# A nanobody against a winged helix-turn-helix regulator

The target was a winged helix-turn-helix transcriptional regulator from a Xanthomonadales bacterium.

Target sequence: MYRIFIYRISTKNEFILNMVMSKAKDKRAARYFKALGHPVRIQIVRQLNDYGACFGGDISSQLPVAPSTTSQHLKILKDAGVITGTIDGPRRCYCIRKEALLDLKDWLKTL

Starting nanobody, numbered sequentially rather than by an antibody scheme: EVQLVESGGGLVQAGGSLRLSCVASGIAVRTESLAWYRQPPGNERDWVATIVDGLTIYADSVKGRFTVSRDNAKNTLYLQMNSLEPEDTATYYCWDYDYGIWGQGTLVTVSS

Predicted structure:
């Protein structure tokens, strides 16, 4: 029943929804690209991806930057939604937000 | 990180009303484009309504019965549901187009 009603949504509504979704995808991609636009943040994402799970340690020992700089980079990635979890304190557990990478992958396919 | 939390669901008799809330939280969250979806038991998630830049659009099945509004100061999206029917029984989800995230949902049950 509901699928039939959704199919009968007016052509105007479908057009508006497609425009909203297309604009939103561009905005999300721009946010992700801005967050990834730094060599250290690319290294962080690559290391977390290779690890394949939520990382419970201090990643700064694996990076060519100081711990305070590492914290700034992690915050940029988290605020953009590229990574998720707890990046501070004794109970760190942070990982790649897979939805963000899928969004970027899908966005690139539209080019 | 941005999170969406829906609330206000419950059991209501046919013809009744409910108001759902979706609170967005996170760093300096300003949500411009939001939607309500619903998933009836055993079915796929269906679009209900969207608000974008002050424009609201509704699925034909709810037009005239449901009203979307929002309070930007509270980062809250509302869904006022009137003249509820048993076919409106579903888990209602909030969707943020800008961040690409779903809420966890709130269950609405409409008894005949």
């Amino acid at each position: 029943m509901y699928r039939i009603f959704i199919y009968r949504i007016s052509t105007k509504n479908e057009f508006i929804l497609n425009m909203v979704m297309s604009k939103a995808k561009d905005k999300r991609a721009a946010r992700y690209f801005k967050a990834l636009g730094h060599p250290v943040r690319i290294q962080i994402v690559r290391q977390l991806n290779d690890y394949g799970a939520c990382f419970g340690g201090d990643i700064s020992s694996q990076l060519p930057v100081a711990p305070s700089t590492t914290s700034q980079h992690l915050k940029i990635l988290k605020d953009a939604g590229v990574i998720t979890g707890t990046i501070d304190g004794p109970r760190r557990c942070y990982c790649i937000r897979k939805e963000a990478l899928l969004d970027l992958k899908d966005w690139l396919k539209t080019l | 990180e941005v999170q969406l939390v829906e609330s206000g669901g419950g059991l209501v008799q046919a013809g009744g009303s409910l108001r759902l809330s979706c609170v967005a939280s996170g760093i300096a969250v300003r949500t411009e484009s939001l939607a309500w979806y619903r998933q009836p038991p055993g079915n796929e998630r269906d679009w209900v309504a969207t608000i974008v830049d002050g424009l609201t659009i509704y699925a034909d099945s709810v037009k005239g019965r449901f009203t979307v509004s929002r309070d930007n100061a509270k980062n809250t999206l509302y869904l006022q549901m009137n003249s509820l029917e048993p076919e409106d029984t579903a888990t209602y989800y909030c969707w943020d187009y800008d961040y690409g995230i779903w809420g966890q949902g709130t269950l609405v049950t409409v008894s005949s």

All structures and outcomes described here came from computation, and none was measured in an experiment.

## CDR2 and its neighbouring loops

Consider S33N/L55E/Y58L. Relative to the starting design, our first incumbent, predicted affinity was lowered. Binder Leu55 had rested against target Ile16, binder Tyr58 had made a backbone hydrogen bond to target Asn13, and binder Ser33 had grazed target Val20. The variant could not be placed reliably, so it offered no new contacts to inspect. A carboxylate beside an isoleucine was one plausible liability.

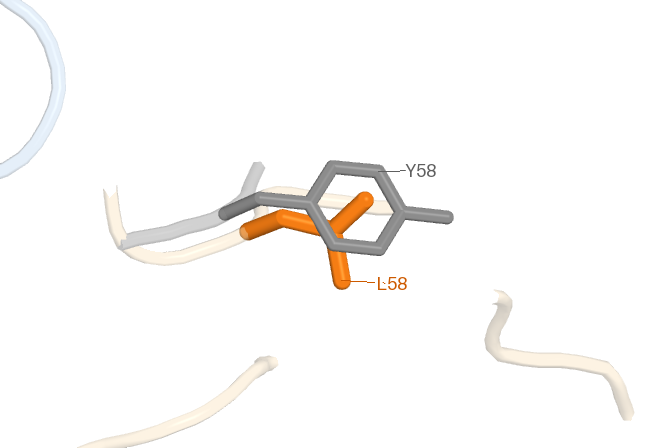
Y58L, with the old side chain gray and the new one orange; target residues, blue in the close-ups, were too distant to draw here. Each close-up shows one of several predicted models, with close polar atoms joined by dashes; some don't hold up in repeat predictions, and the text doesn't count them.

S33I/Y58S/D98Q was flagged as probably much looser than the incumbent in the prediction. Binder Asp98 had formed a salt bridge with target Lys27 and a backbone hydrogen bond to target Arg31. No dependable pose emerged. Glutamine is polar but uncharged, so it may have served this basic patch poorly, although the other two mutations could have shared the blame.

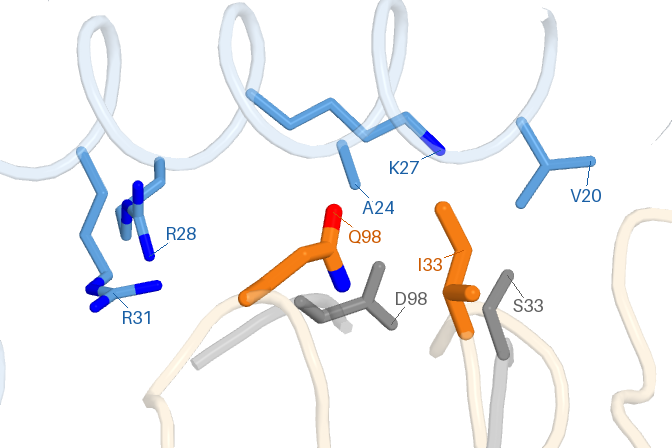
D98Q and S33I, with target Val20, Ala24, Lys27, Arg28 and Arg31.

Variant I57V/Y99W behaved in the model as a binder equivalent to the incumbent. Binder Ile57 had touched target Ile16 and Leu17, whereas valine touched Asn13 and Ile16. Binder Trp99 lay against target Arg31, as the tyrosine had, and added a backbone hydrogen bond to target Arg97. Both mutations preserved side-chain character, which probably explained the tie. Neither was kept.

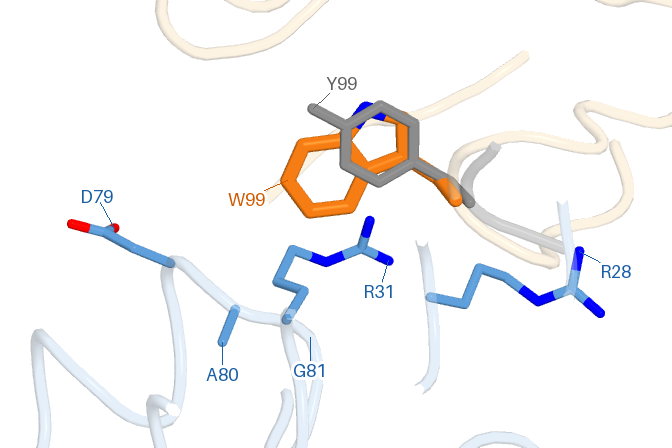
Y99W, with target Arg28, Arg31, Asp79, Ala80 and Gly81.

## CDR3 and the surface around target Val20

Consider Y97V/Y99H/G100R. Computed affinity fell far below the incumbent's, and the binding mode was left uncertain. Binder Tyr97 had covered target Val20 and Met21 and made a backbone hydrogen bond to target Arg28. Binder Tyr99 had leaned on target Arg31, while binder Gly100 hardly reached the target. Shrinking two aromatic residues probably sacrificed buried surface, but this step could not separate the three mutations.

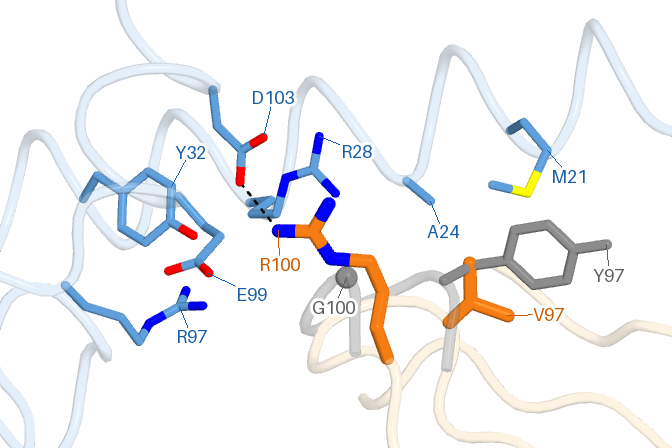
Y97V and G100R, with target Met21, Ala24, Arg28, Tyr32, Arg97, Glu99 and Asp103.

For S33T/T50V/Y58F, the prediction flagged much looser binding than the incumbent's. Binder Thr50 had sat against target Leu17, where a similarly shaped valine might seem at home, and the other mutations merely added a methyl group and removed a hydroxyl. Yet no trustworthy complex was obtained. The old contacts did not explain so large a loss.

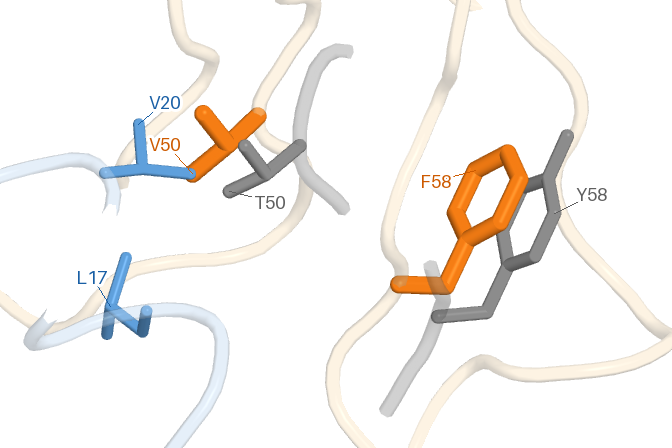
T50V and Y58F, with target Leu17 and Val20.

Variant I57V/I101E was modelled as a compromised binder, with no settled orientation on the target. Binder Ile101 had only brushed target Arg97. Since I57V had been tolerated alongside Y99W, suspicion fell on the new glutamate, though it was never tested alone. A nearby arginine was evidently no guarantee that an acid would help.

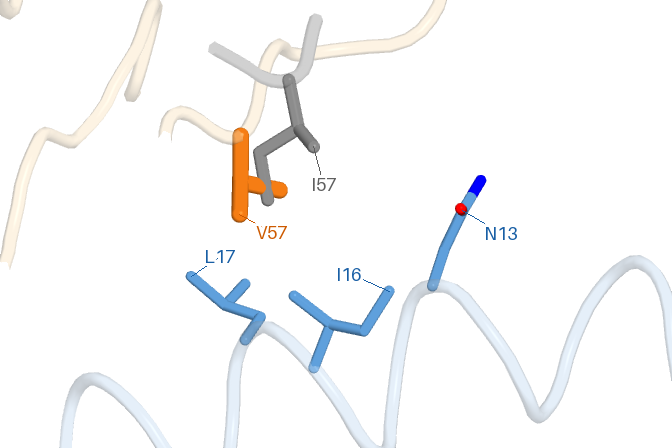
I57V, with target Asn13, Ile16 and Leu17.

Consider A28E/G100R. Predicted affinity rose far above the starting design's, and this variant became the incumbent. Binder position 28 made no persistent contact before or after. Where binder Gly100 had skimmed target Arg28 and Arg97, the arginine formed salt bridges with target Glu99 and Asp103 and lay along target Arg28. Reaching those acids probably outweighed the repulsion between the neighbouring arginines.

The pose also shifted. Binder Asp53 gained a salt bridge to target Lys23, and binder Trp47 met target Asn13. Binder Asp98 settled against target Lys27 but gave up its backbone hydrogen bond to target Arg31, and binder Leu55 left target Ile16.

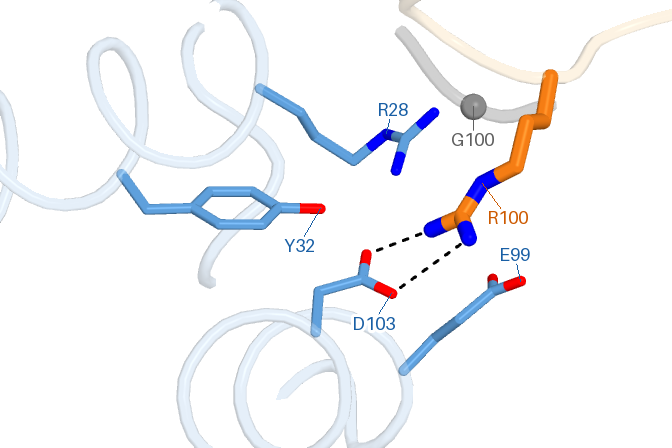
G100R, with target Arg28, Tyr32, Glu99 and Asp103.

## The target helix from Asn13 to Lys23

V52W/D53W was flagged as probably indistinguishable from the incumbent in computed affinity, and was not retained. Binder Val52 had touched only target Val20, while tryptophan also reached Met19 and Lys23. Binder Trp53 found no steady partner and forfeited the aspartate's salt bridge to target Lys23. Extra packing at one position may have offset the lost charge pair at the next.

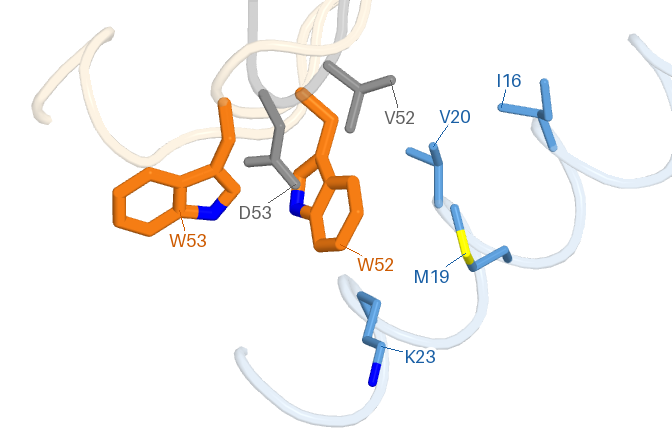
V52W and D53W, with target Ile16, Met19, Val20 and Lys23.

Variant T50I/Y97R behaved as a severely compromised binder in the prediction, which gave no credible pose. Binder Thr50 had contacted target Leu17, and binder Tyr97 target Val20 and Met21. Arginine would have brought a charge onto that nonpolar surface, near target Arg28, while isoleucine may have crowded the threonine's site.

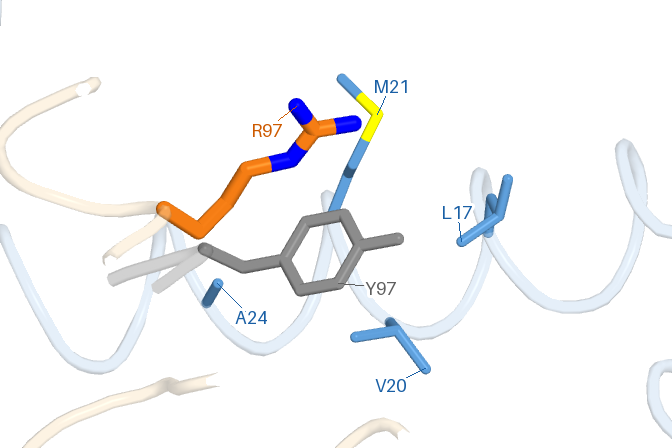
Y97R, with target Leu17, Val20, Met21 and Ala24.

## The charged surface facing CDR3

Consider I57L/D98Q/R100W. Expected affinity was sharply lowered relative to the incumbent, and the variant's placement was unreliable. Binder Asp98 had paired with target Lys27 and Arg31, and binder Arg100 with target Glu99 and Asp103. Neutralizing both probably mattered more than the conservative exchange at binder position 57.

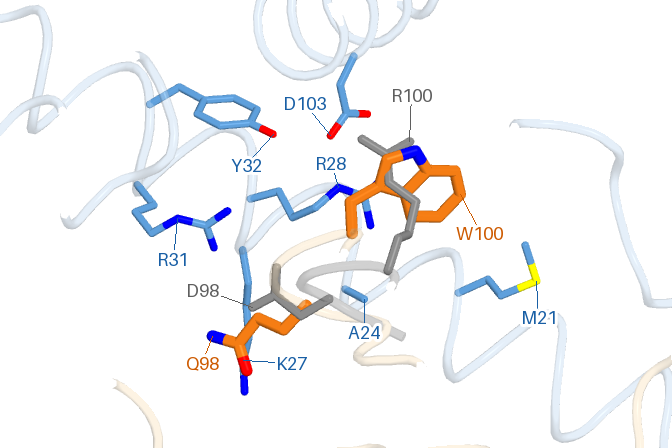
D98Q and R100W, with target Met21, Ala24, Lys27, Arg28, Arg31, Tyr32 and Asp103.

With S33L/I57S/R100W, the model flagged far looser binding than the incumbent's and could not resolve the new contacts. Serine was probably too small and polar to replace binder Ile57 against target Asn13, Ile16 and Leu17. Tryptophan offered bulk without the charge of binder Arg100, and leucine may have been too large for the place of binder Ser33.

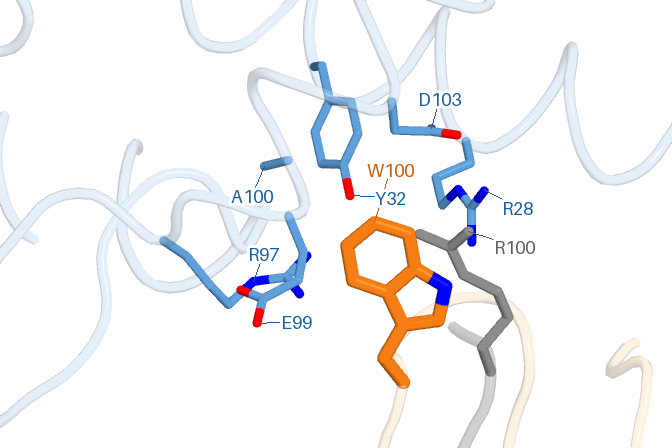
R100W, with target Arg28, Tyr32, Arg97, Glu99, Ala100 and Asp103.

Variant I57V/Y99W/R100G came out as a much poorer predicted binder than the incumbent. Binder Val57 still met target Asn13 and Ile16, and binder Trp99 met target Arg31, but glycine could not reach target Glu99 or Asp103. The salt bridges from binder Glu32 and Asp53 to target Lys27 and Lys23 also disappeared. Because I57V/Y99W had earlier been neutral and A28E was still present, this step pointed to Arg100 as the main source of the A28E/G100R gain.

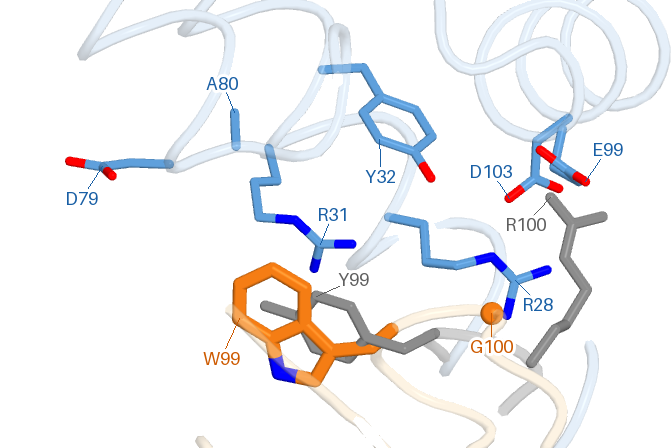
R100G and Y99W, with target Arg28, Arg31, Tyr32, Asp79, Ala80, Glu99 and Asp103.

## Aromatic positions in CDR2 and CDR3

Consider Y58T/Y97D. Modelled affinity dropped far below the incumbent's, without a convincing pose. A short, charged aspartate was probably a poor substitute for the ring of binder Tyr97 over target Val20 and Met21. The cost of replacing binder Tyr58 was harder to judge, since its contact with target Asn13 had been a backbone hydrogen bond.

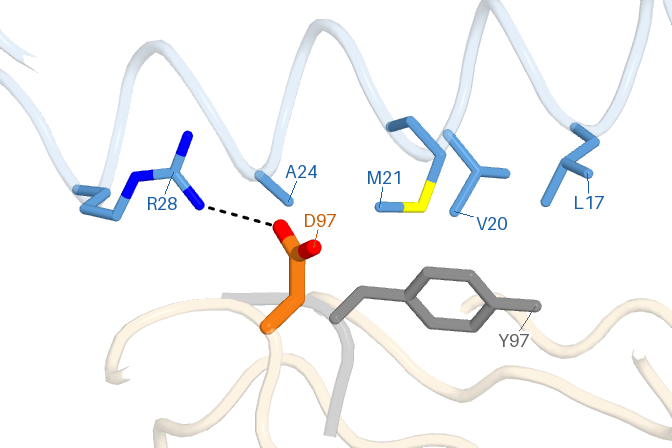
Y97D, with target Leu17, Val20, Met21, Ala24 and Arg28.

V52F/G54T/Y99W was flagged as probably tighter in the prediction, and became the incumbent, carrying A28E/G100R with it. Binder Phe52 kept the valine's contact with target Val20 and extended to Lys23. Binder Trp99 kept target Arg31 and added Ala80, while binder position 54 had no lasting contact as either glycine or threonine.

Elsewhere, binder Thr50 gained target Val20 and binder Asp98 closed against target Arg28, although binder Asp53 lost its salt bridge to target Lys23. The larger rings plausibly buried more surface, including the aliphatic stems of lysine and arginine, but no single mutation could be credited.

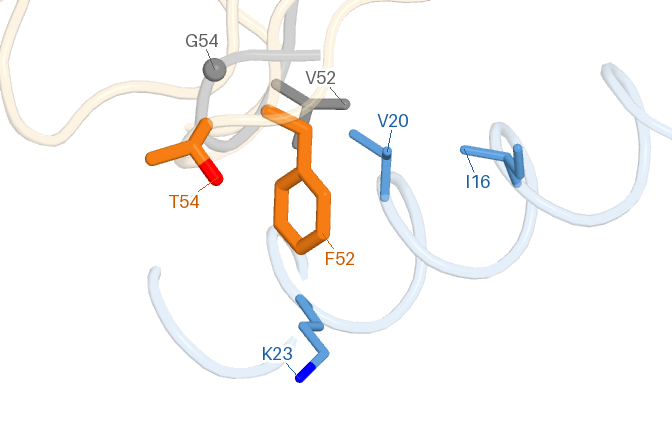
V52F and G54T, with target Ile16, Val20 and Lys23.

Variant Y97R/D98W/R100G was computed to be a badly compromised binder beside the new incumbent, and its position on the target remained undetermined. The mutations removed the ring over target Val20 and Met21, the acid paired with target Arg31, and the base paired with target Glu99 and Asp103. Any of these losses could have contributed.

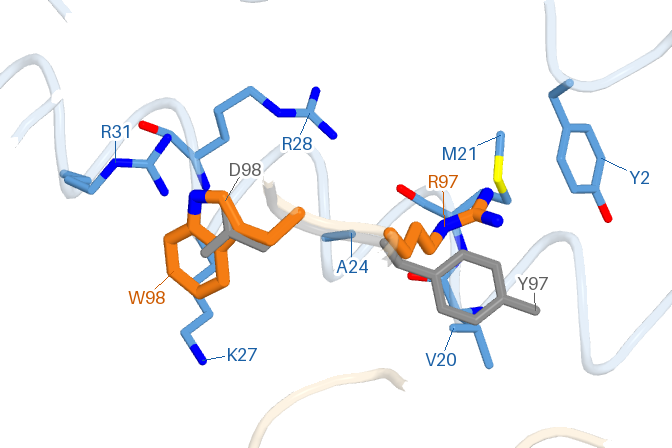
D98W and Y97R laid onto the earlier design's pose, with target residues including Val20, Met21, Lys27, Arg28 and Arg31.

Consider F52Y/I57L/W99Q. Predicted affinity was greatly lowered relative to the incumbent. Binder Tyr52 and Leu57 retained their predecessors' partners, but binder Gln99 scarcely reached target Arg31 and lost Ala80. Binder Thr50 and Asp98 lost their packing against target Val20 and Arg28, respectively, and binder Arg100 came near the like charge of target Arg97. The missing indole was the most visible explanation, though the other mutations were not cleared.

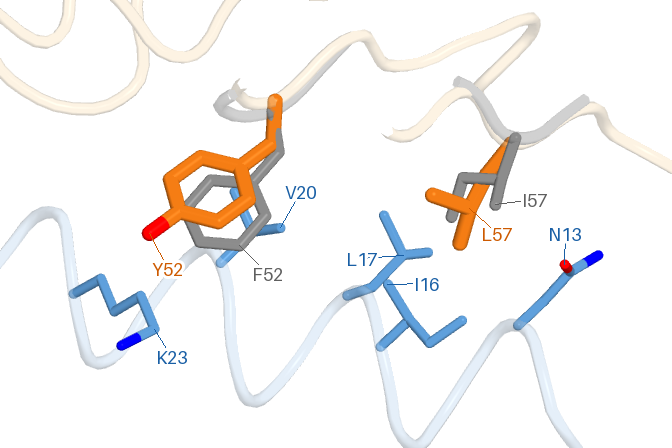
I57L and F52Y, with target Asn13, Ile16, Leu17, Val20 and Lys23.

## Target Lys27, Arg31 and the adjoining nonpolar surface

For E32W/W99Q, the calculation flagged much looser binding than the incumbent's and yielded no well-defined complex. Binder Glu32 had formed a salt bridge with target Lys27, which tryptophan could not reproduce. Glutamine again replaced the ring spanning target Arg31 and Ala80, consistent with a preference for a large aromatic at binder position 99.

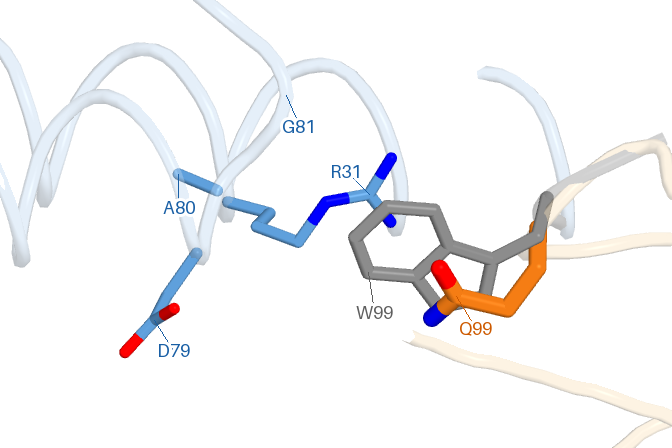
W99Q laid onto the earlier design's pose, with target Arg31, Asp79, Ala80 and Gly81.

Variant Y97A/D98F behaved in the model as a far weaker binder than the incumbent. Binder Ala97 abandoned target Val20 and Met21 and only grazed Arg28. Binder Phe98 lay against target Arg28, Arg31 and Tyr32, but without the aspartate's salt bridge. Binder Glu32 switched from target Lys27 to Arg31, binder Asp53 took up Lys27, and binder Thr50 lost target Leu17 and Val20. The new contacts apparently could not repay what was lost.

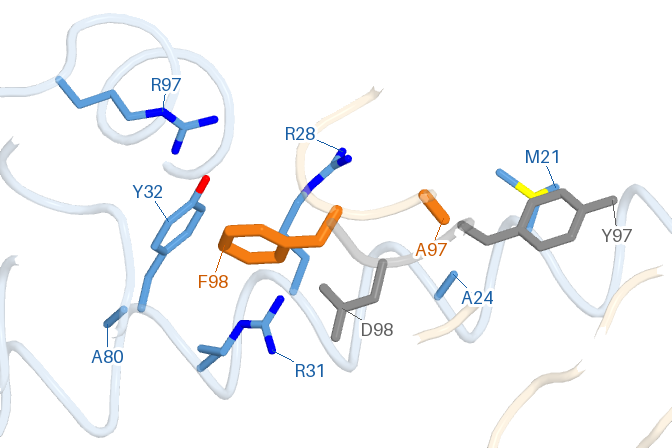
D98F and Y97A, with target Met21, Ala24, Arg28, Arg31, Tyr32, Ala80 and Arg97.

Consider F52W/L55H/I57F. Computed affinity was lowered, and the incumbent stood. Binder Trp52 added target Met19, but binder His55 lost the leucine's contact with target Ile16. Binder Phe57 held only Ile16, giving up target Asn13 and Leu17, and binder Trp99 slipped off target Ala80. Since Trp52 had been tolerated earlier, the loss of the two aliphatic side chains was the likelier cause.

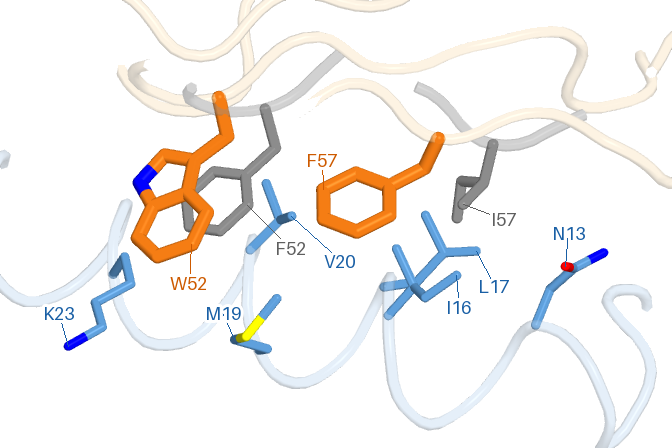
F52W and I57F, with target Asn13, Ile16, Leu17, Met19, Val20 and Lys23.

## The whole interface

The best design carried A28E/V52F/G54T/Y99W/G100R. It had a confidently modelled interface and was predicted to bind far better than the starting nanobody.

Final sequence: EVQLVESGGGLVQAGGSLRLSCVASGIEVRTESLAWYRQPPGNERDWVATIFDTLTIYADSVKGRFTVSRDNAKNTLYLQMNSLEPEDTATYYCWDYDWRIWGQGTLVTVSS

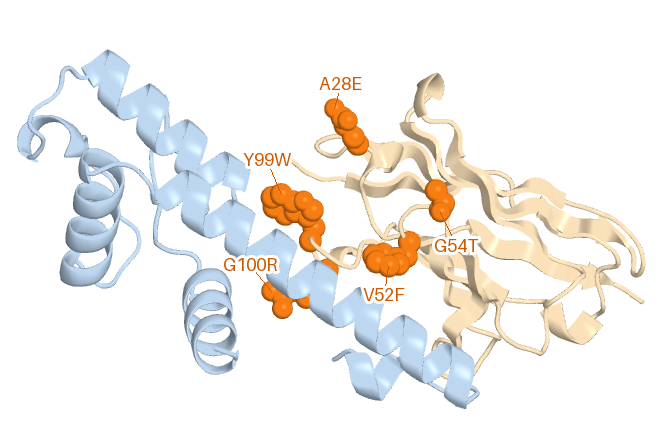
The final complex, with the target pale blue, the binder pale orange and the side chains that differ from the start as orange spheres.

The predictions favored a CDR3 that matched both the nonpolar and the charged parts of the target. Binder Tyr97 covered target Val20 and Met21, binder Asp98 faced target Lys27, Arg28 and Arg31, and a large aromatic at binder position 99 lay on Arg31. Binder Arg100, reaching target Glu99 and Asp103, was the best-supported gain. In CDR1, binder Glu32 supplied another acid for target Lys27.

Along the target helix bearing Ile16, Leu17 and Val20, the favored binder presented Thr50, an aromatic at position 52, and aliphatic side chains at 55 and 57. Its framework Tyr37 and Trp47 extended the contact to target Phe5 and Ile9. Binder Glu28 and Thr54 made no steady contact and may have been passengers.

The predictions disfavored binders that lost the ring at 97 or the charges at 32, 98 or 100, or that put smaller polar residues at 57 or 99. Every variant altering binder Ser33, Thr50 or Tyr58 also fared worse. Because mutations always came in groups, these preferences remained inferences, but together they favored extending nonpolar cover and adding complementary charge while keeping Tyr97 and Asp98 in place.